# Reshaping a nanobody interface, substitution by substitution

The target was a bacterial pyridoxamine 5'-phosphate oxidase N-terminal domain-containing protein.

Target sequence: MTLDPQVDHRLRTEQNLWLATVRPNGTPHLVAIWFVWVAEKIYLCTGGDSVKVRNLTQNPQVSLALEDGTRPIVIEGLARPIDHPPAAVVDEFQRKYAWNIAGDDTYTQVIEIEPKRIRA

Starting nanobody sequence: QVQLQESGGGLVQPGGSLRLSCAASGRTFSFGREGWFRQAPGKGREFVASIDISEGDTDYTDSVKGRFTISRDNAKNTMYLQMNNLKPEDTATYYCARVSVDIPPRIPKFYDHWGQGTQVTVSS

The two are predicted to dock like this:
């Protein structure tokens, strides 16, 4: 599938997205978070004991949205925790946020999100 | 505009206790992270503790674990740091800080709002 170049550009450059996960009781959880777009996947790095990680571990279905609702980008996908992010993901967090995720002792859980649908 | 104001600092003997408060004015915050950092004379700012506003997850630097407790009263939009068993090395200006996005908790440059600081002095 060929992604619109403007959508690809916004995913590479915009700072924040909203992440929706589902709690065990079926209610939604929503948080703003940093992300990178690498090889047509979304990557997050966050605390391994957080509510969002517990939620997506039990139910991998997530929804994501960029901030500007007048120019929406919405992604539906499947999330999974990973132990060893690709070097390109580490490099992109460094480029985008000046954040070396490989050296962070506190935020140690990388989440890989495979998009199923991107709506723009 | 978000404004943060620390209070509760002072002079205390070793082994004593203080409770710092960080009141946020302007908007009520339901998301993000708040933290305490401290700065001794001639040193950089160092991480002390942080709390996630919505999820309540806490993080502490090793030297304060078991002695300091961070908490938040969401209704009052106020963060607290209970400091027990204070030691001379805890002497510093304590700053509260805040950010609206889920960021790594120990890195001061990722916080975008800072208070003016409150002095804690533990005399030996």
């Amino acid at each position: 599938m060929t992604l619109d170049p403007q959508v690809d550009h916004r995913l590479r450059t915009e700072q924040n997205l909203w992440l929706a996960t589902v709690r065990p009781n079926g209610t939604p959880h929503l948080v703003a978070i940093w992300f990178v777009w690498v090889a047509e996947k979304i990557y997050l790095c966050t605390g391994g004991d957080s509510v969002k990680v517990r939620n997506l571990t039990q139910n991998p279905q997530v929804s994501l949205a960029l901030e500007d609702g007048t120019r929406p980008i919405v992604i539906e996908g499947l999330a999974r925790p990973i132990d060893h992010p690709p070097a390109a993901v580490v490099d992109e967090f460094q480029r985008k946020y000046a954040w070396n995720i490989a050296g962070d002792d506190t935020y140690t859980q990388v989440i890989e999100i495979e998009p199923k649908r991107i709506r723009a | 505009q978000v404004q943060l104001q620390e209070s509760g600092g002072g002079l205390v003997q070793p082994g004593g206790s203080l409770r710092l408060s960080c009141a946020a004015s302007g908007r009520t915050f339901s998301f993000g992270r708040e933290g305490w950092f401290r700065q001794a004379p001639g040193k950089g700012r160092e991480f002390v503790a942080s709390i996630d506003i919505s999820e309540g997850d806490t993080d502490y630097t090793d030297s304060v674990k078991g002695r300091f407790t961070i908490s938040r009263d969401n209704a009052k939009n106020t963060m607290y740091l209970q400091m027990n068993n204070l030691k001379p090395e805890d002497t510093a200006t304590y700053y509260c800080a805040r950010v609206s996005v889920d960021i790594p908790p120990r890195i001061p440059k990722f916080y975008d709002h800072w208070g003016q600081g409150t002095q804690v002095t533990v005399s030996s």

All structures and effects on binding described here came from computational prediction, not laboratory measurement.

## Trial 1: D102L + I107L

Both substitutions fell in the binder's CDR3 loop (numbering is sequential along each chain). Asp102 had formed a salt bridge with target Lys52, hydrogen-bonded to Thr46 and Tyr107, paired backbones with Ala32, and rested against Ile33 and Tyr107. Binder Ile107 had only grazed target Trp99 and Asp104.

The variant was predicted to reduce binding relative to the starting nanobody, which remained the working design. No reliable pose emerged. Losing aspartate's polar contacts was a likely cause, although the two substitutions were not separated.

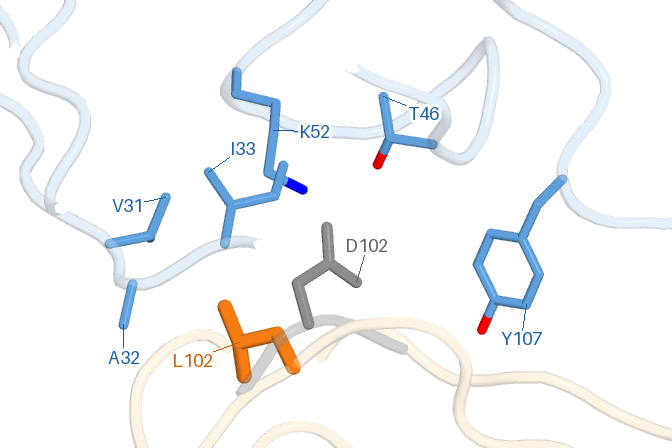
D102L near target Thr46, Lys52 and Tyr107, with the old side chain gray, the new one orange and target residues blue. Here and below, any dashes link polar atoms that lie close in one sampled model; the discussion ignores those that don't recur across predictions.

## Trial 2: F31V + P104V

Binder Phe31, in CDR1, had brushed target Trp18 and Leu30, while Pro104, in CDR3, had lain against target Trp99 and Tyr107.

The two valines left the predicted hold looser, and the working design stayed. The variant could not be placed with confidence. Removing proline may have relaxed a useful loop shape, but losing the phenylalanine could also have mattered.

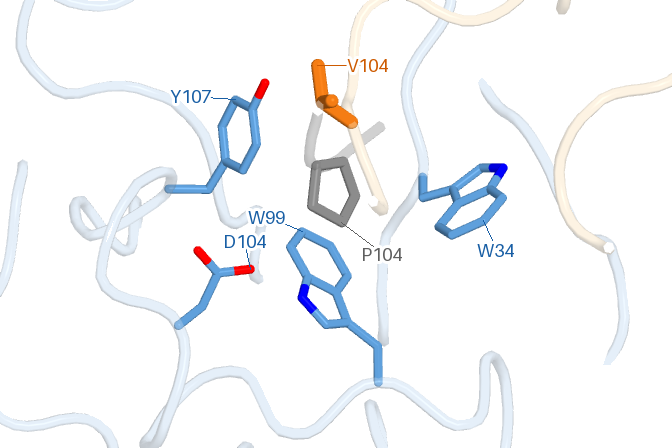
P104V beside target Trp34, Trp99 and Tyr107.

## Trial 3: V101G + F110G

Two CDR3 side chains were removed. Val101 had nestled among target Asn16, Ala32, Ile33 and Trp34, and binder Phe110 had leaned on target Trp34 and Trp99.

The pair made for a worse predicted binder than the working design and was dropped. Its pose was uncertain. Glycine gives up packing and adds flexibility, which could have been costly at either site.

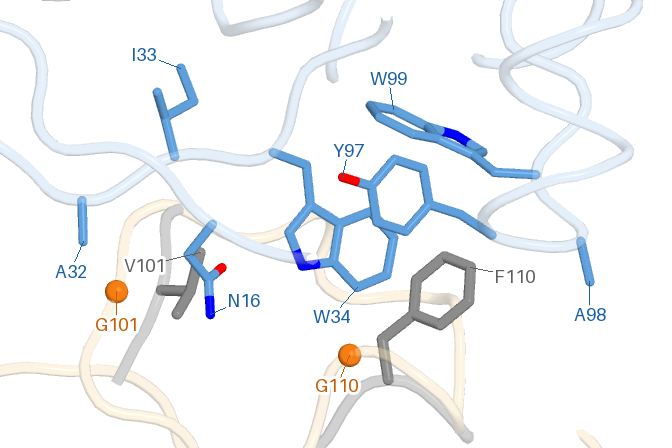
V101G + F110G with target Asn16, Ala32, Ile33, Trp34 and Trp99.

## Trial 4: S54E + D59N

In the binder's CDR2, Ser54 had lacked any consistent target contact, and Asp59 had just reached target Thr106.

This variant improved predicted binding and became the working design. Binder Glu54 took over a hydrogen bond to target His29 from its neighbor Glu55, which now settled against target Ser50. Binder Asn59 still only grazed target Thr106, while binder Arg106 gained packing there. The rearranged CDR2 contacts may have helped, but neither substitution could be credited alone.

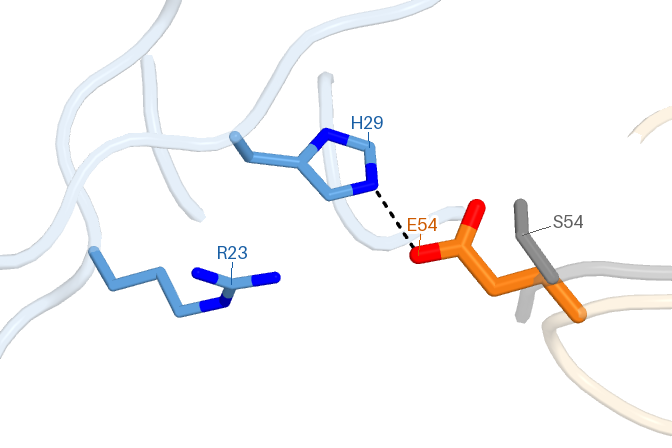
S54E with target Arg23 and His29.

## Trial 5: I103M

Ile103, in the binder's CDR3, had set its side chain against target Trp34 and hydrogen-bonded through its backbone to target Tyr107.

Methionine left the modelled hold looser than the working design's and was not kept. Both contacts survived. Binder Pro104 gained contact with target Trp34, and binder Arg106 exchanged packing on target Thr106 for a hydrogen bond. These shifts did not explain the decline.

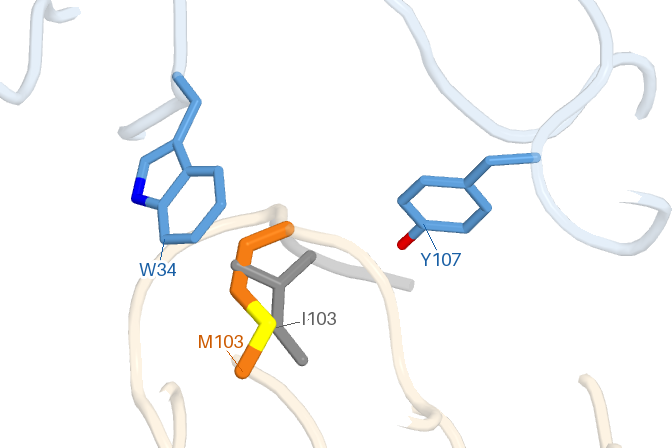
I103M beside target Trp34 and Tyr107.

## Trial 6: F110G

This substitution removed only the ring of binder Phe110, which had rested on target Trp34 and Trp99.

F110G made for a better predicted binder and joined the working design. Gly110 hardly reached Trp34, but binder Pro104 now packed against that tryptophan and binder Ile107 against Trp99. Arg33 in CDR1 gained a hydrogen bond to target Tyr107, while CDR2 lost contacts with target His29, Ser50 and Val51. Removing the ring plausibly let other CDR3 residues settle onto the tryptophans. The result also cast suspicion on V101G in trial 3.

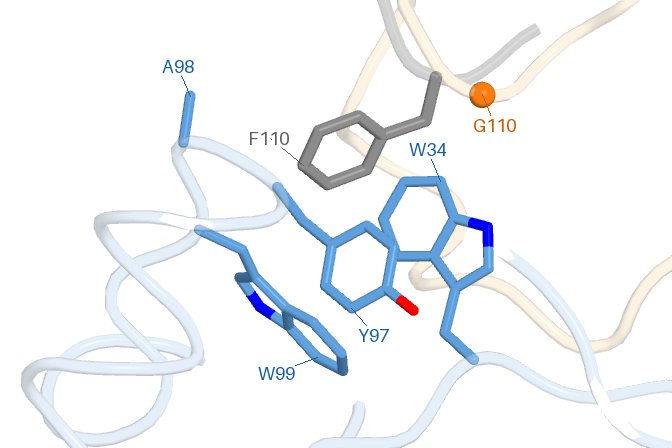
F110G near target Trp34, Tyr97 and Trp99.

## Trial 7: P104Y

Tyrosine replaced binder Pro104, which by now touched target Trp34, Trp99 and Tyr107.

The substitution did essentially nothing to predicted binding, so the working design kept proline. Tyr104 retained Trp99 and Tyr107, lost Trp34, and both packed against and hydrogen-bonded to target Asp105. Contacts elsewhere also came and went, and the gains and losses apparently balanced.

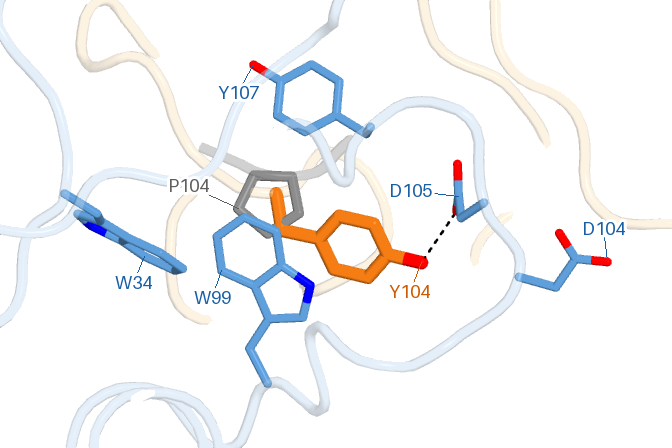
P104Y among target Trp34, Trp99, Asp105 and Tyr107.

## Trial 8: P104R

Arginine was next placed at binder position 104, where proline had met the same three aromatic target residues.

P104R left the predicted hold far looser than the working design's and was discarded. No dependable pose was found. Since tyrosine had been tolerated, neither bulk nor the loss of proline seemed a sufficient explanation. A flexible, positively charged chain probably suited this aromatic patch poorly.

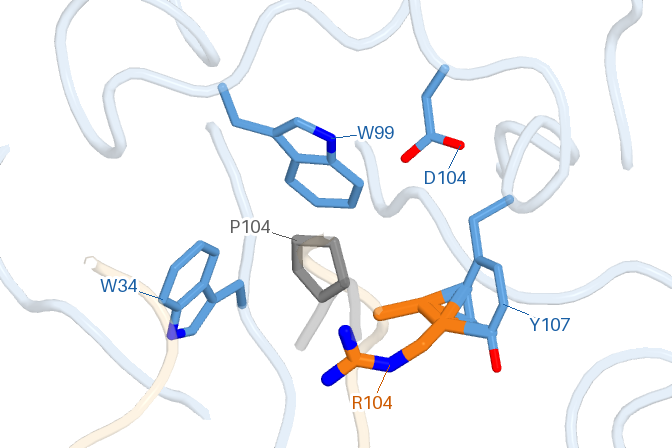
P104R with target Trp34, Trp99, Asp104 and Tyr107.

## Trial 9: D102F + G110N

Binder Asp102 had tied together target Thr46, Lys52 and Tyr107 through polar contacts, whereas binder Gly110 had only skimmed target Trp34.

The pair made for a far worse predicted binder, and the working design stood. The variant had no trustworthy pose. A phenyl ring can replace neither a salt bridge nor a carboxylate's hydrogen bonds, which suggested one cause, though asparagine might also have crowded position 110.

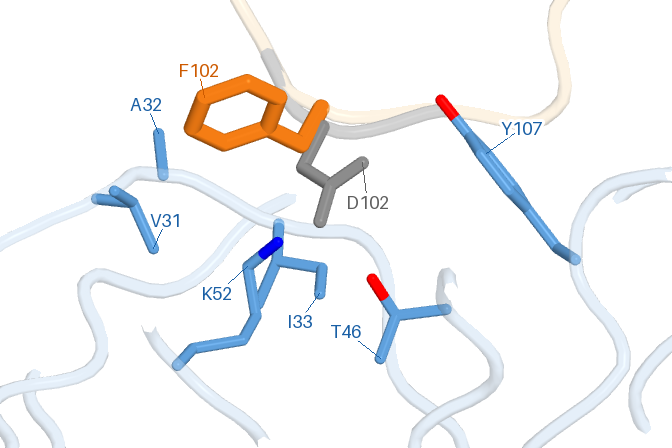
D102F near target Ile33, Thr46, Lys52 and Tyr107.

## Trial 10: D102V + P104L

Aliphatic side chains replaced binder Asp102, the charge partner of target Lys52, and binder Pro104, which had sat against target Trp34, Trp99 and Tyr107.

The variant sharply reduced predicted binding relative to the working design and was set aside. Its placement was unreliable. Every hydrophobic replacement of Asp102 had now fared poorly, suggesting a need for its polar network, although each had come with a second substitution.

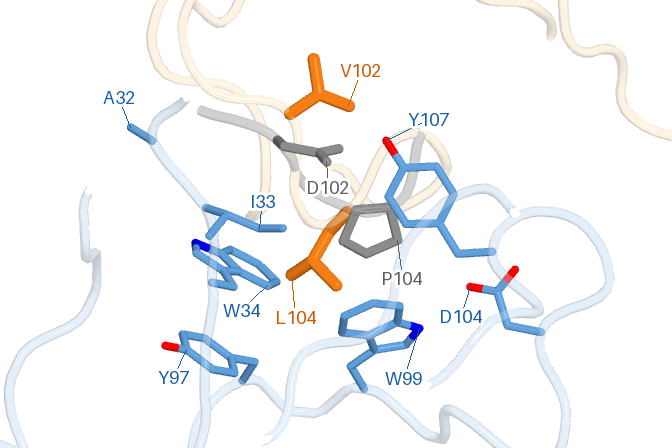
D102V + P104L laid onto the working design's pose, with target Ala32, Ile33, Trp34, Trp99 and Tyr107.

## Trial 11: R106H + K109R

Farther along CDR3, Arg106 had made only glancing contact with target Thr106, and binder Lys109 had no steady partner.

These substitutions left the predicted hold about as it was, and the working design did not change. Binder His106 lightly touched target Trp99 and Asp104. Binder Arg109 hydrogen-bonded to the backbone of target Lys96 and lay against Tyr97. Those added contacts may have been worth little, or been offset by the histidine.

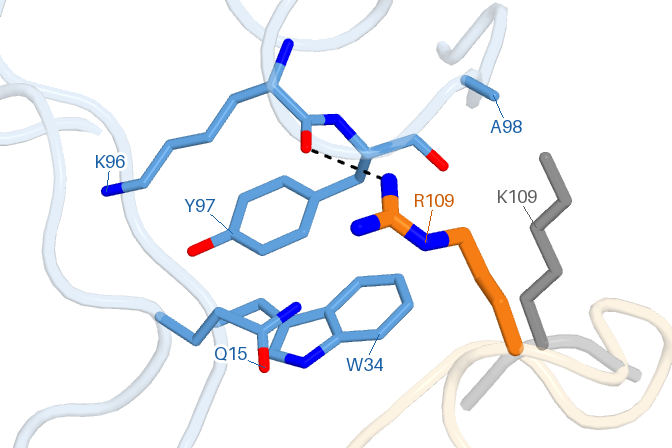
K109R beside target Lys96, Tyr97 and Ala98.

## Trial 12: I103F

An aromatic ring replaced the branched side chain of binder Ile103, which had pressed against target Trp34.

I103F made for a far worse predicted binder than the working design and was rejected. No convincing pose remained. Although aromatic rings can stack on tryptophan, this one probably lacked room, and it may have disturbed the backbone hydrogen bond to target Tyr107.

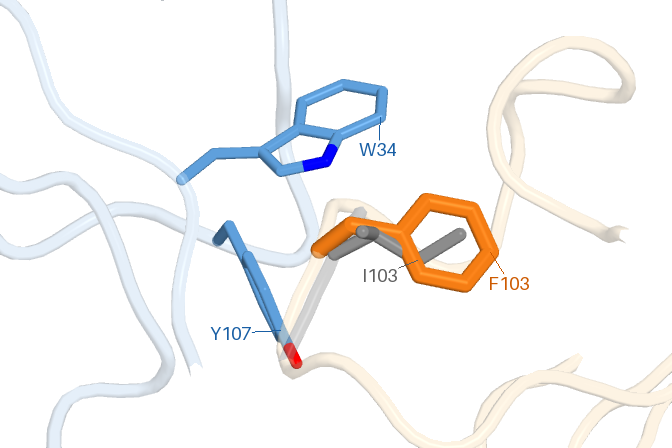
I103F with target Trp34 and Tyr107.

## Trial 13: I103W

Tryptophan was then tried in place of binder Ile103, with its contacts to target Trp34 and Tyr107.

The substitution greatly reduced predicted binding, so the working design kept isoleucine. Again the pose was unresolved. Together with phenylalanine, this suggested a space too confined for large, rigid rings, since flexible methionine had at least preserved the contacts.

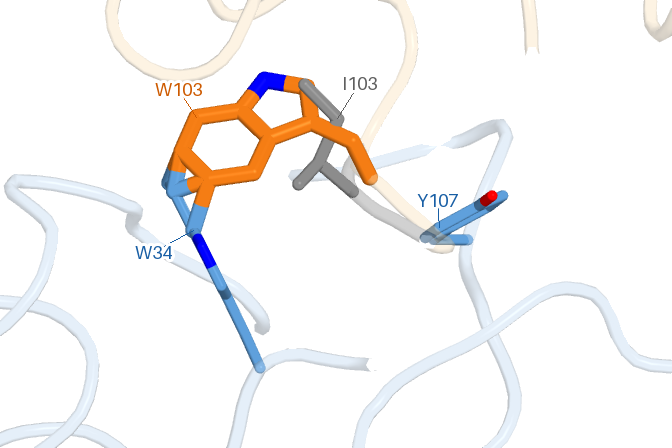
I103W with target Trp34 and Tyr107.

## Trial 14: I107L

Binder Ile107, which had rested on target Trp99 since trial 6, was exchanged for its isomer leucine.

I107L left the predicted hold tighter and entered the working design. Leu107 reached both target Trp34 and Trp99, although binder Pro104 lost its packing against target Tyr107. Moving the branch one carbon outward likely fitted the tryptophan pair better. In trial 1, any such benefit could have been hidden by D102L or by the presence of Phe110.

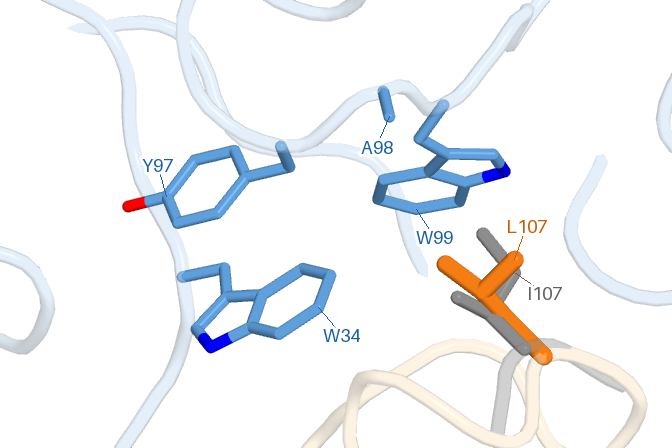
I107L among target Trp34, Tyr97, Ala98 and Trp99.

## Trial 15: I103M

Methionine was tried again, now alongside Gly110 and Leu107. Binder Ile103 had still been contacting target Trp34 and Tyr107.

The result was an essentially unchanged binder in the prediction, and the working design stayed. Met103 kept both the packing and the backbone hydrogen bond. The contrast with trial 5 suggested that its cost depended on the surrounding loop, though the contacts did not show how.

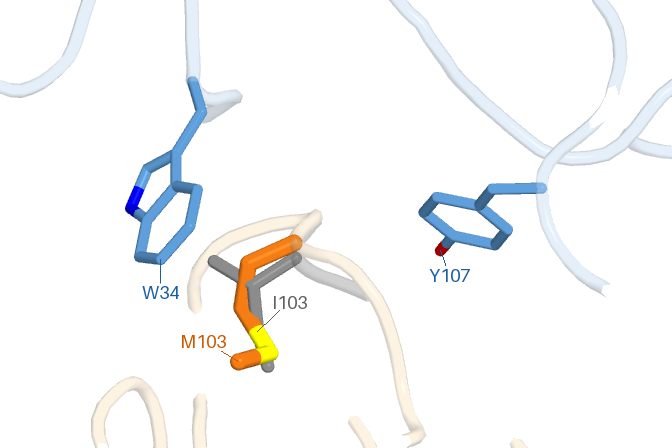
I103M next to target Trp34 and Tyr107.

## Trial 16: R33I + R106K

Two binder arginines were replaced. Arg33 in CDR1 had hydrogen-bonded to target Tyr107, and Arg106 in CDR3 to target Thr106.

The pair improved predicted binding and was carried into the working design. Binder Ile33 only brushed Tyr107, while binder Lys106 formed a salt bridge with target Asp105 and packed against Thr106. In CDR2, Glu55 gained packing and a hydrogen bond with target Val51, and binder Asn59 settled onto target Thr106. The salt bridge was a plausible contributor, but neither substitution was tested alone.

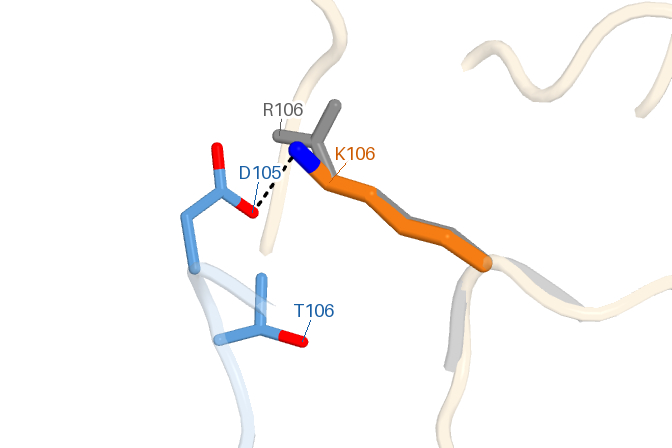
R106K beside target Asp105 and Thr106.

## Trial 17: V101G

Glycine replaced binder Val101, which had filled the space against target Asn16, Ala32 and Ile33.

V101G left the computed hold far looser than the working design's and was not adopted. Gly101 retained only a faint touch on Ala32, and binder Leu107 lost its packing against target Trp34. Valine therefore seemed both to supply contacts and to brace the loop, consistent with trial 3.

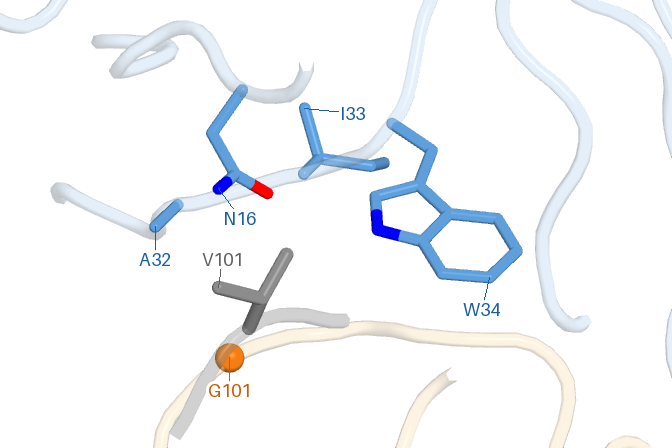
V101G with target Asn16, Ala32, Ile33 and Trp34.

## Trial 18: I103V + K106S

Two CDR3 side chains were shortened: Ile103, which had leaned on target Trp34, and Lys106, which had engaged target Asp105 and Thr106.

The pair made for a binder predicted to be about equal to the working design, which was retained. Val103 preserved isoleucine's contacts. Ser106 lost the salt bridge and merely skirted target Asp104 and Thr106, while binder Asp62 came near the like-charged target Asp105. The salt bridge thus appeared dispensable, unless valine compensated for its loss.

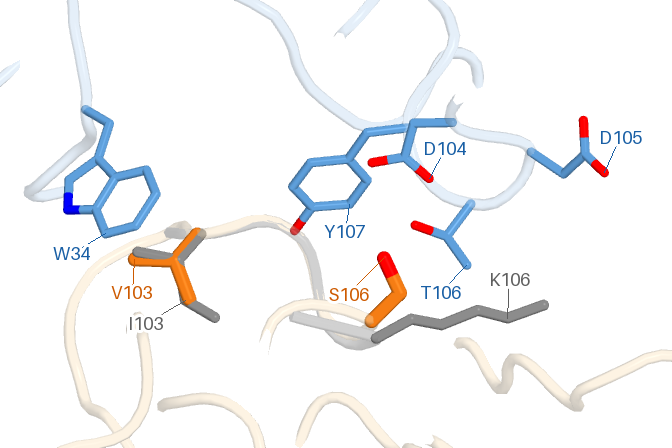
I103V + K106S with target Trp34, Asp105, Thr106 and Tyr107.

## The final design and what the target favors

The best design overall came from trial 16 and carried R33I + S54E + D59N + R106K + I107L + F110G. It was predicted to bind far better than the starting nanobody, with a confidently modelled interface.

Final sequence: QVQLQESGGGLVQPGGSLRLSCAASGRTFSFGIEGWFRQAPGKGREFVASIDIEEGDTNYTDSVKGRFTISRDNAKNTMYLQMNNLKPEDTATYYCARVSVDIPPKLPKGYDHWGQGTQVTVSS

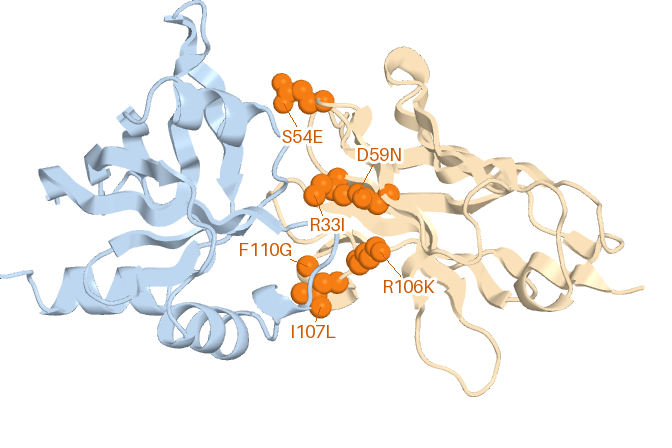
The final complex, with the target pale blue, the binder pale orange and side chains that differ from the start as orange spheres.

CDR3 carried most of the interface. The predictions favor valine at binder position 101, against target Asn16, Ala32 and Ile33. At 102 they favor aspartate, which paired backbones with target Ala32 and Trp34 and made polar contacts with Thr46, Lys52 and Tyr107.

Around target Trp34 and Trp99, they favor a close fit over bulk: a modest aliphatic residue such as isoleucine at binder position 103, proline at 104 (with tyrosine tolerated), leucine at 107 and glycine at 110. Binder Glu55, Pro105 and Lys109 added contacts with target Val51, Tyr107 and Tyr97, respectively. The binder's Glu54 and Asn59, like its Ile33 and Lys106, are supported only as a pair, and position 106 appeared fairly permissive.

The predictions argue against glycine at binder position 101, aromatic rings at 103 and arginine at 104. On the evidence of paired substitutions, they also disfavor replacing Asp102 with a hydrophobic side chain.